Client: The target is the possible ethyl tert-butyl ether degradation protein EthD, from Actinomycetes.

Target sequence: MFRISVCYGQPTDPEAFDDYYGQTHVPLTLKIPGLTGFTTGKPRSLKPGQDAPYYMVATLSFDSAEALKAALKSPEMASAGADVANFATGGVTLYSTEEINRG

Starting nanobody: QVQLVESGGGLVQAEGSLRLSCLVSGDIGEFAILGWYRQAPGKQREFVARIVAFDYTDYADSVRGRFTISKDNSKKTLYLQMGSLQPEDTAVYYCRLKNNRVYWGQGTQVTVSS

Here is the predicted structure of the unmutated complex.
Amino acid sequence: MFRISVCYGQPTDPEAFDDYYGQTHVPLTLKIPGLTGFTTGKPRSLKPGQDAPYYMVATLSFDSAEALKAALKSPEMASAGADVANFATGGVTLYSTEEINRG
Amino acid sequence: QVQLVESGGGLVQAEGSLRLSCLVSGDIGEFAILGWYRQAPGKQREFVARIVAFDYTDYADSVRGRFTISKDNSKKTLYLQMGSLQPEDTAVYYCRLKNNRVYWGQGTQVTVSS
Repeated sequence: MFRISVCYGQPTDPEAFDDYYGQTHVPLTLKIPGLTGFTTGKPRSLKPGQDAPYYMVATLSFDSAEALKAALKSPEMASAGADVANFATGGVTLYSTEEINRG
Repeated sequence: QVQLVESGGGLVQAEGSLRLSCLVSGDIGEFAILGWYRQAPGKQREFVARIVAFDYTDYADSVRGRFTISKDNSKKTLYLQMGSLQPEDTAVYYCRLKNNRVYWGQGTQVTVSS
């Protein structure tokens, strides 16, 4: 299983971020071929009084390396990626992982 | 807006090498697809190579093993390293970027003499 993590920094207007993401970005993301999971969450620090490192984390899941590669070559992925600039005023950090089941 | 400017074309003898560059300006997006296409005289434009996020690459069968696509994000430049060049590689080479739109450069001429 392969995942892309999309980590958003603190936006200048969190309400505008959330509204645009839900209304516009989510439908674009759901068009990505081979997507088998799509979740978002707002992280919290485990240490009291400390800020979380990101405002929101999105996770896109694919069943295989081949599915991930096909998605990355798709116009739908390119369009979703281009849309990030329309709401991610706090920046974005992206990475992929190959998931290994440890239990 | 995105702009693409190719350079590095020229005349080279068969079995020679050449490196093409494509300077990319503007906001390309997070998952843009960058690539090289070519058009020989009297033929349709054809795919040569592409590079996507996380440096995954894809090549036309006719160039696999001879050409290498790469990018340098700090210089905003896409490269095509061409080796073992043959006369049939003679074409105008175009840089292409796909995000929510498609952008093309004006092309650079590569001529391979025997």

Consultant: Every structure and binding change here comes from a model's prediction of each variant's interface, not from measurement.

Client: The first round is Asn100Tyr in the binder's CDR3, numbering sequentially along each chain. The asparagine rests against the target's Ala82.

Consultant: It ranks lower than the start, so Asn100 stays. Tyrosine touches the target's Ser79, Ala82 and Asp83 and hydrogen-bonds to Asp83 and Asn86. These added contacts don't explain the drop.

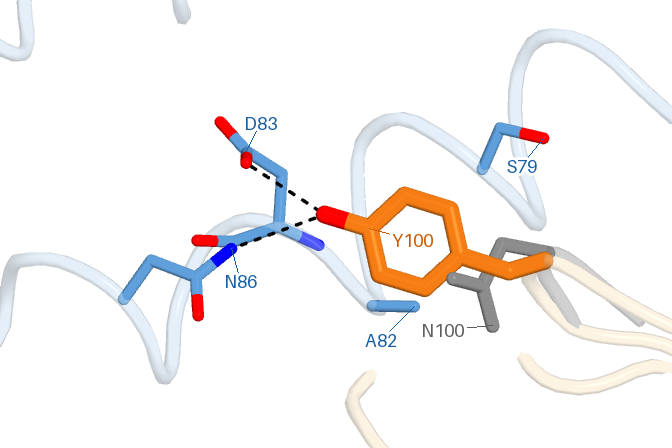
Asn100Tyr, with the old side chain gray, the new one orange, and the target's Ser79, Ala82, Asp83 and Asn86 blue. These views use one predicted model apiece and draw its polar contacts as dashes; some don't hold up in repeat predictions, and the text doesn't count them.

Client: What about Lys98Ala, also in CDR3? The lysine lies against the target's Pro75.

Consultant: That is expected to help, and it becomes the best design so far. Alanine only grazes the target's Ala78, and binder Glu30 loses contact with target Val84. Perhaps burying a long, charged side chain costs more than its contact returns.

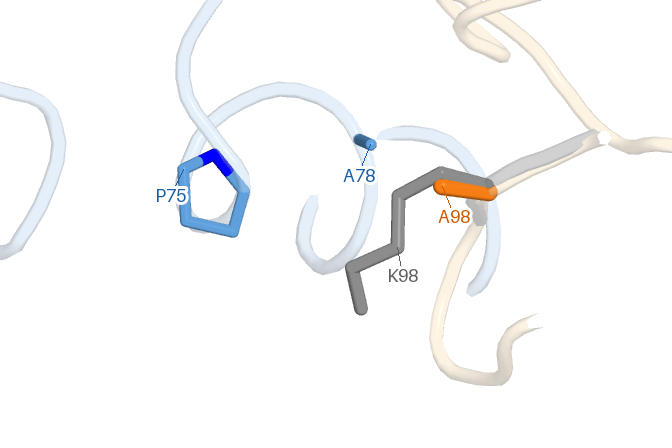
Lys98Ala beside the target's Pro75 and Ala78.

Client: Building on that, Asp27Glu in CDR1? The aspartate just brushes the target's Ala85.

Consultant: The ranking hardly moves, so Asp27 remains. Glutamate finds no stable contact, suggesting a peripheral position, although binder Glu30 loses its backbone hydrogen bond to target Gly81.

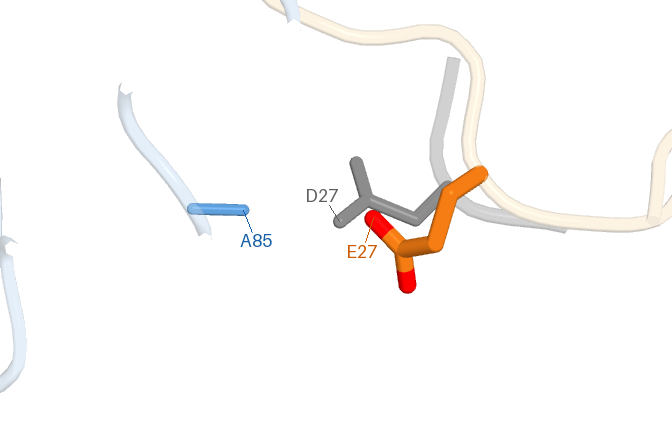
Asp27Glu near the target's Ala85.

Client: And Asn100Tyr with Ala98 in place? The asparagine still meets the target's Ala82.

Consultant: It ranks far lower than the best design so far. Tyrosine makes the same contacts as before, so extra hydrogen bonds evidently don't guarantee a better interface.

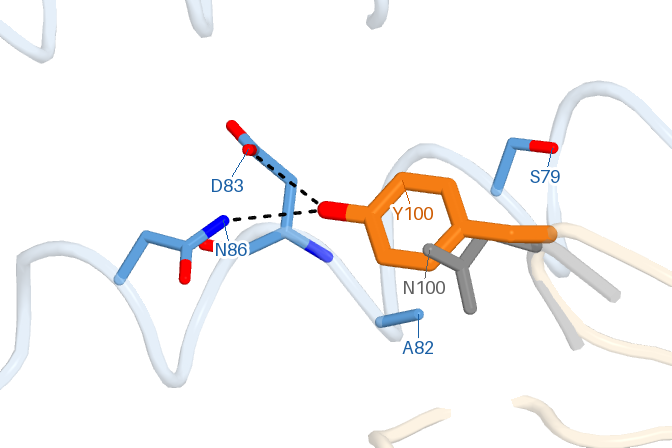
Asn100Tyr with the target's Ser79, Ala82, Asp83 and Asn86.

Client: Asp58Phe replaces a CDR2 residue that forms a salt bridge with the target's Lys73. What happens?

Consultant: This mutation is expected to hurt. The ring lies against target Lys69 and Lys73, but the bridge is gone and binder Arg50 sits near Lys73's like charge. The aspartate probably offsets those positive charges.

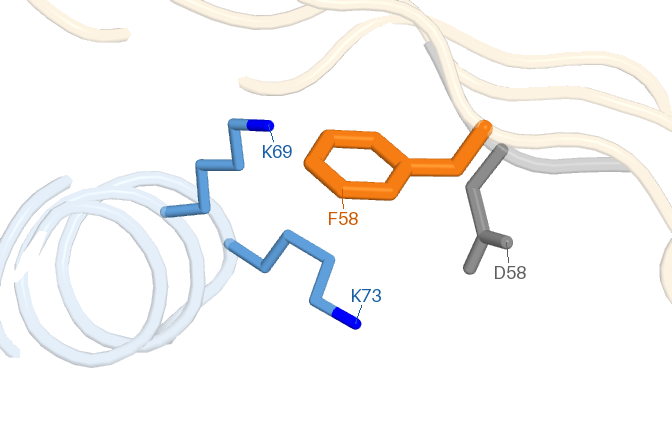
Asp58Phe beside the target's Lys69 and Lys73.

Client: How about Glu30Ile in CDR1? The glutamate touches the target's Gly81, Val92 and Leu94, with a backbone hydrogen bond to Gly81.

Consultant: It ranks higher and joins Lys98Ala in the best design so far. Isoleucine contacts target Gly81, Val84 and Leu94, without the hydrogen bond. Binder Phe31 also gains contact with Gly81, and binder Phe54 with Leu94. This nonpolar patch likely suits a hydrocarbon better than a charge.

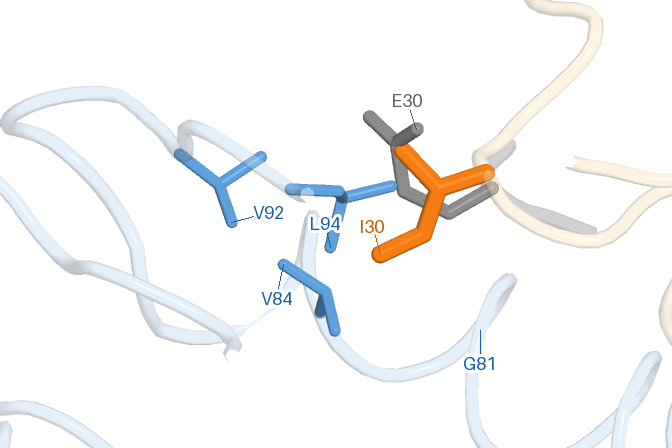
Glu30Ile among the target's Gly81, Val84, Val92 and Leu94.

Client: What does Phe54Ala do? This CDR2 ring touches the target's helix residue Leu72 and strand residues Ile4, Leu94, Tyr95 and Ser96.

Consultant: The design ranks much lower. Alanine makes no lasting contact, and binder Phe31, Arg50 and Tyr56 lose contacts too. The ring appears to anchor the surrounding interface.

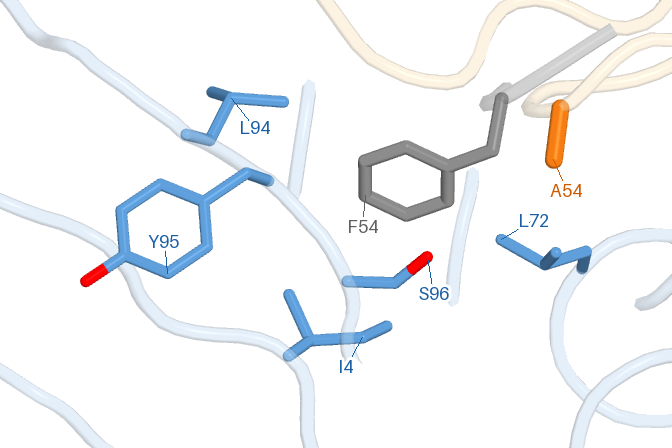
Phe54Ala with the target's Ile4, Leu72, Leu94, Tyr95 and Ser96.

Client: And Ile33Val in CDR1? The isoleucine sits against the target's Lys73, Ser74 and Ala78.

Consultant: It ranks about level, so Ile33 is kept. Valine retains only the Lys73 contact, which suggests the others contribute little.

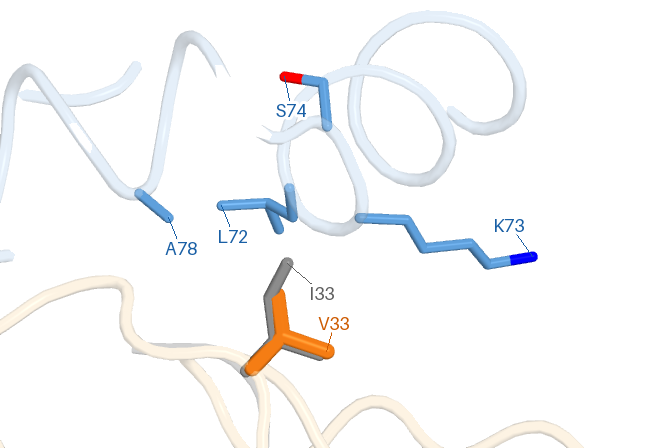
Ile33Val near the target's Lys73, Ser74 and Ala78.

Client: What if that same isoleucine changes through Ile33Arg?

Consultant: That is expected to hurt badly. Arginine touches target Lys73, Ser74 and Pro75 and hydrogen-bonds to Lys73's backbone. However, it brings bulk and positive charge beside that lysine, with binder Arg50 also close, which probably outweighs the bond.

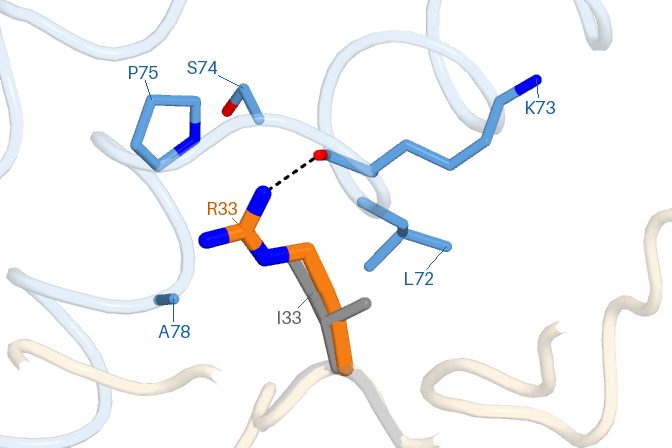
Ile33Arg near the target's Lys73, Ser74 and Pro75.

Client: How does Asn99Leu fare? This CDR3 asparagine skims the target's Ala78, Ser79 and Ala82.

Consultant: It ranks lower. Leucine skims the same helix residues, so the contacts offer no explanation.

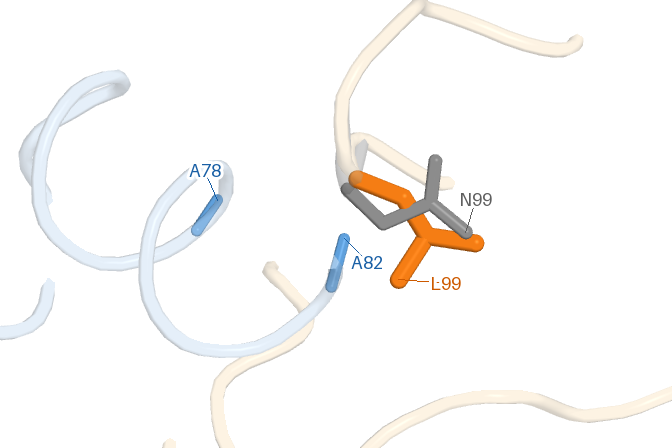
Asn99Leu beside the target's Ala78 and Ala82.

Client: Phe54Tyr adds a hydroxyl to the ring lying between the target's Leu72 and its strands. The result?

Consultant: Far lower in the ranking. Tyrosine keeps target Leu72 and Ser96 but loses Ile4, Leu94 and Tyr95. This largely nonpolar site may lack room or a partner for the hydroxyl.

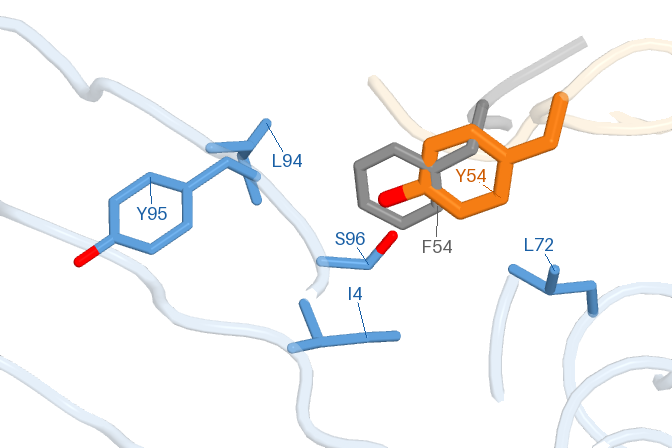
Phe54Tyr with the target's Ile4, Leu72, Leu94, Tyr95 and Ser96.

Client: What about Tyr56Glu in CDR2? The tyrosine lies along the target's helix at Leu68, Lys69 and Leu72.

Consultant: It is expected to hurt. Glutamate touches only Lys69, and any attraction to that lysine apparently cannot replace a ring covering the leucines.

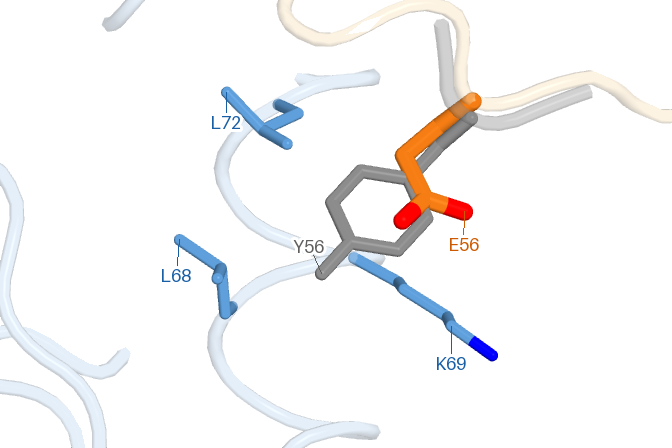
Tyr56Glu beside the target's Leu68, Lys69 and Leu72.

Client: And Ile33Tyr, where isoleucine meets the target's Lys73, Ser74 and Ala78?

Consultant: This round ranks far lower. The model cannot place the variant reliably, so its contacts are uncertain. Alongside valine and arginine, it suggests that space here is limited.

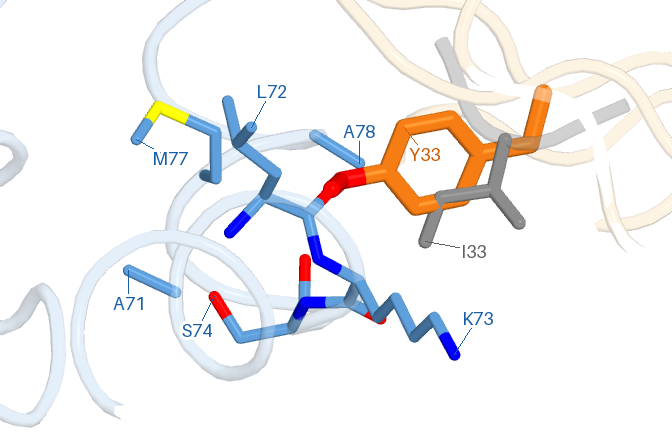
Ile33Tyr near the target's Lys73, Ser74, Met77 and Ala78.

Client: Does Asn99Met change anything? The asparagine lightly touches the target's Ala78, Ser79 and Ala82.

Consultant: The ranking is essentially unchanged, and Asn99 stays. Methionine brushes those residues and target Pro75, perhaps too lightly to matter, while binder Tyr56 loses target Leu68.

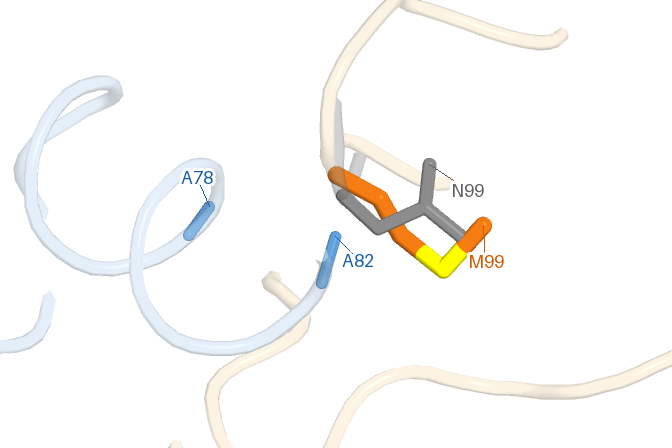
Asn99Met beside the target's Ala78 and Ala82.

Client: What of Ala53Trp in CDR2? The alanine only just reaches the target's Leu72.

Consultant: It is expected to hurt greatly. Tryptophan contacts target Leu94 while binder Phe54 loses it, so the larger ring may displace its neighbour.

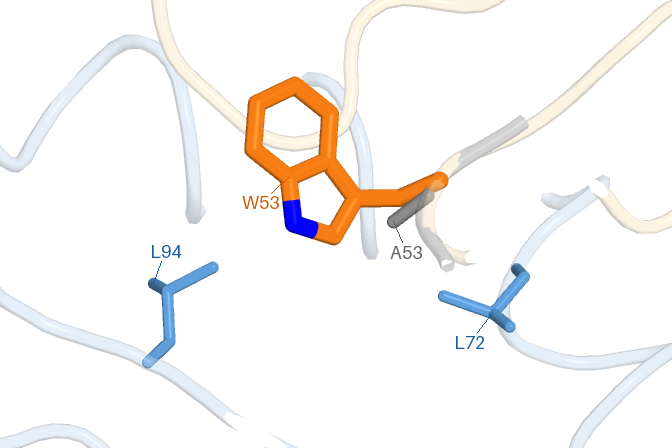
Ala53Trp with the target's Leu72 and Leu94.

Client: And Asn99Tyr, replacing the asparagine that grazes the target's Ala78, Ser79 and Ala82?

Consultant: That ranks lower. Tyrosine settles against Ala82, but binder Asn100 loses that contact and binder Ile30 loses target Val84. A rigid ring may be harder to accommodate than flexible methionine.

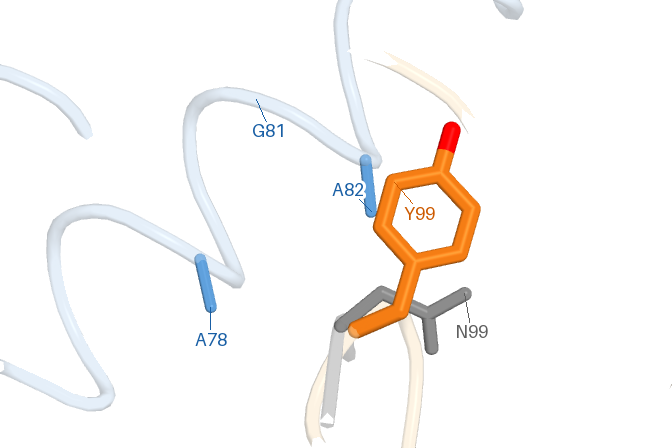
Asn99Tyr near the target's Ala78, Gly81 and Ala82.

Client: What happens with Phe31Gly? This CDR1 ring touches the target's Ile4, Leu72, Met77, Gly81 and Leu94.

Consultant: The design ranks much lower, and no dependable bound arrangement emerges. Removing the ring probably empties a hydrophobic site between helix and strands, and glycine may also loosen the loop.

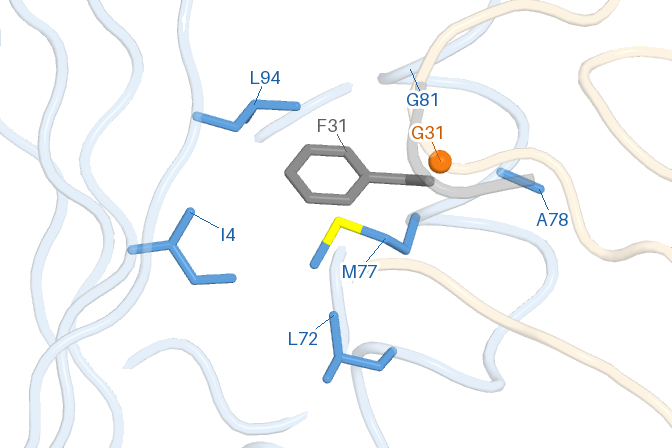
Phe31Gly among the target's Ile4, Leu72, Met77, Gly81 and Leu94.

Client: Which design is best overall?

Consultant: Lys98Ala+Glu30Ile, which ranks far higher than the start and has a confidently predicted interface.

Final sequence: QVQLVESGGGLVQAEGSLRLSCLVSGDIGIFAILGWYRQAPGKQREFVARIVAFDYTDYADSVRGRFTISKDNSKKTLYLQMGSLQPEDTAVYYCRLANNRVYWGQGTQVTVSS

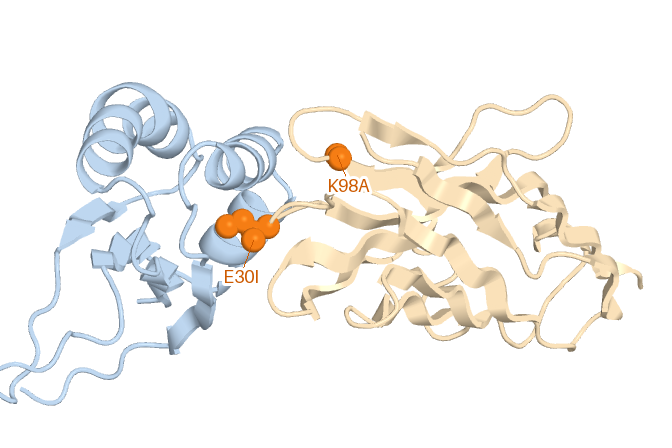
The whole final complex, with the target pale blue, the binder pale orange, and binder Ile30 and Ala98 side chains as orange spheres.

Client: So what does this target want from a binder?

Consultant: The predictions favor a hydrophobic core from CDR1 and CDR2: Phe31 and Phe54 against the target's Ile4, Leu72 and Leu94, flanked by nonpolar Ile30 and aromatic Tyr56. Beside the target's Lys73, they favor a negative charge at binder position 58 and a compact branched residue, isoleucine or valine, at 33. In CDR3, alanine is preferred to lysine at 98, and nothing tried beats asparagine at 99 or 100.

They disfavor removing either core ring, adding a hydroxyl at 54, or putting glutamate at 56. They also argue against arginine or tyrosine at 33, tryptophan at 53, leucine or tyrosine at 99, and tyrosine at 100, even where the larger residue makes new contacts.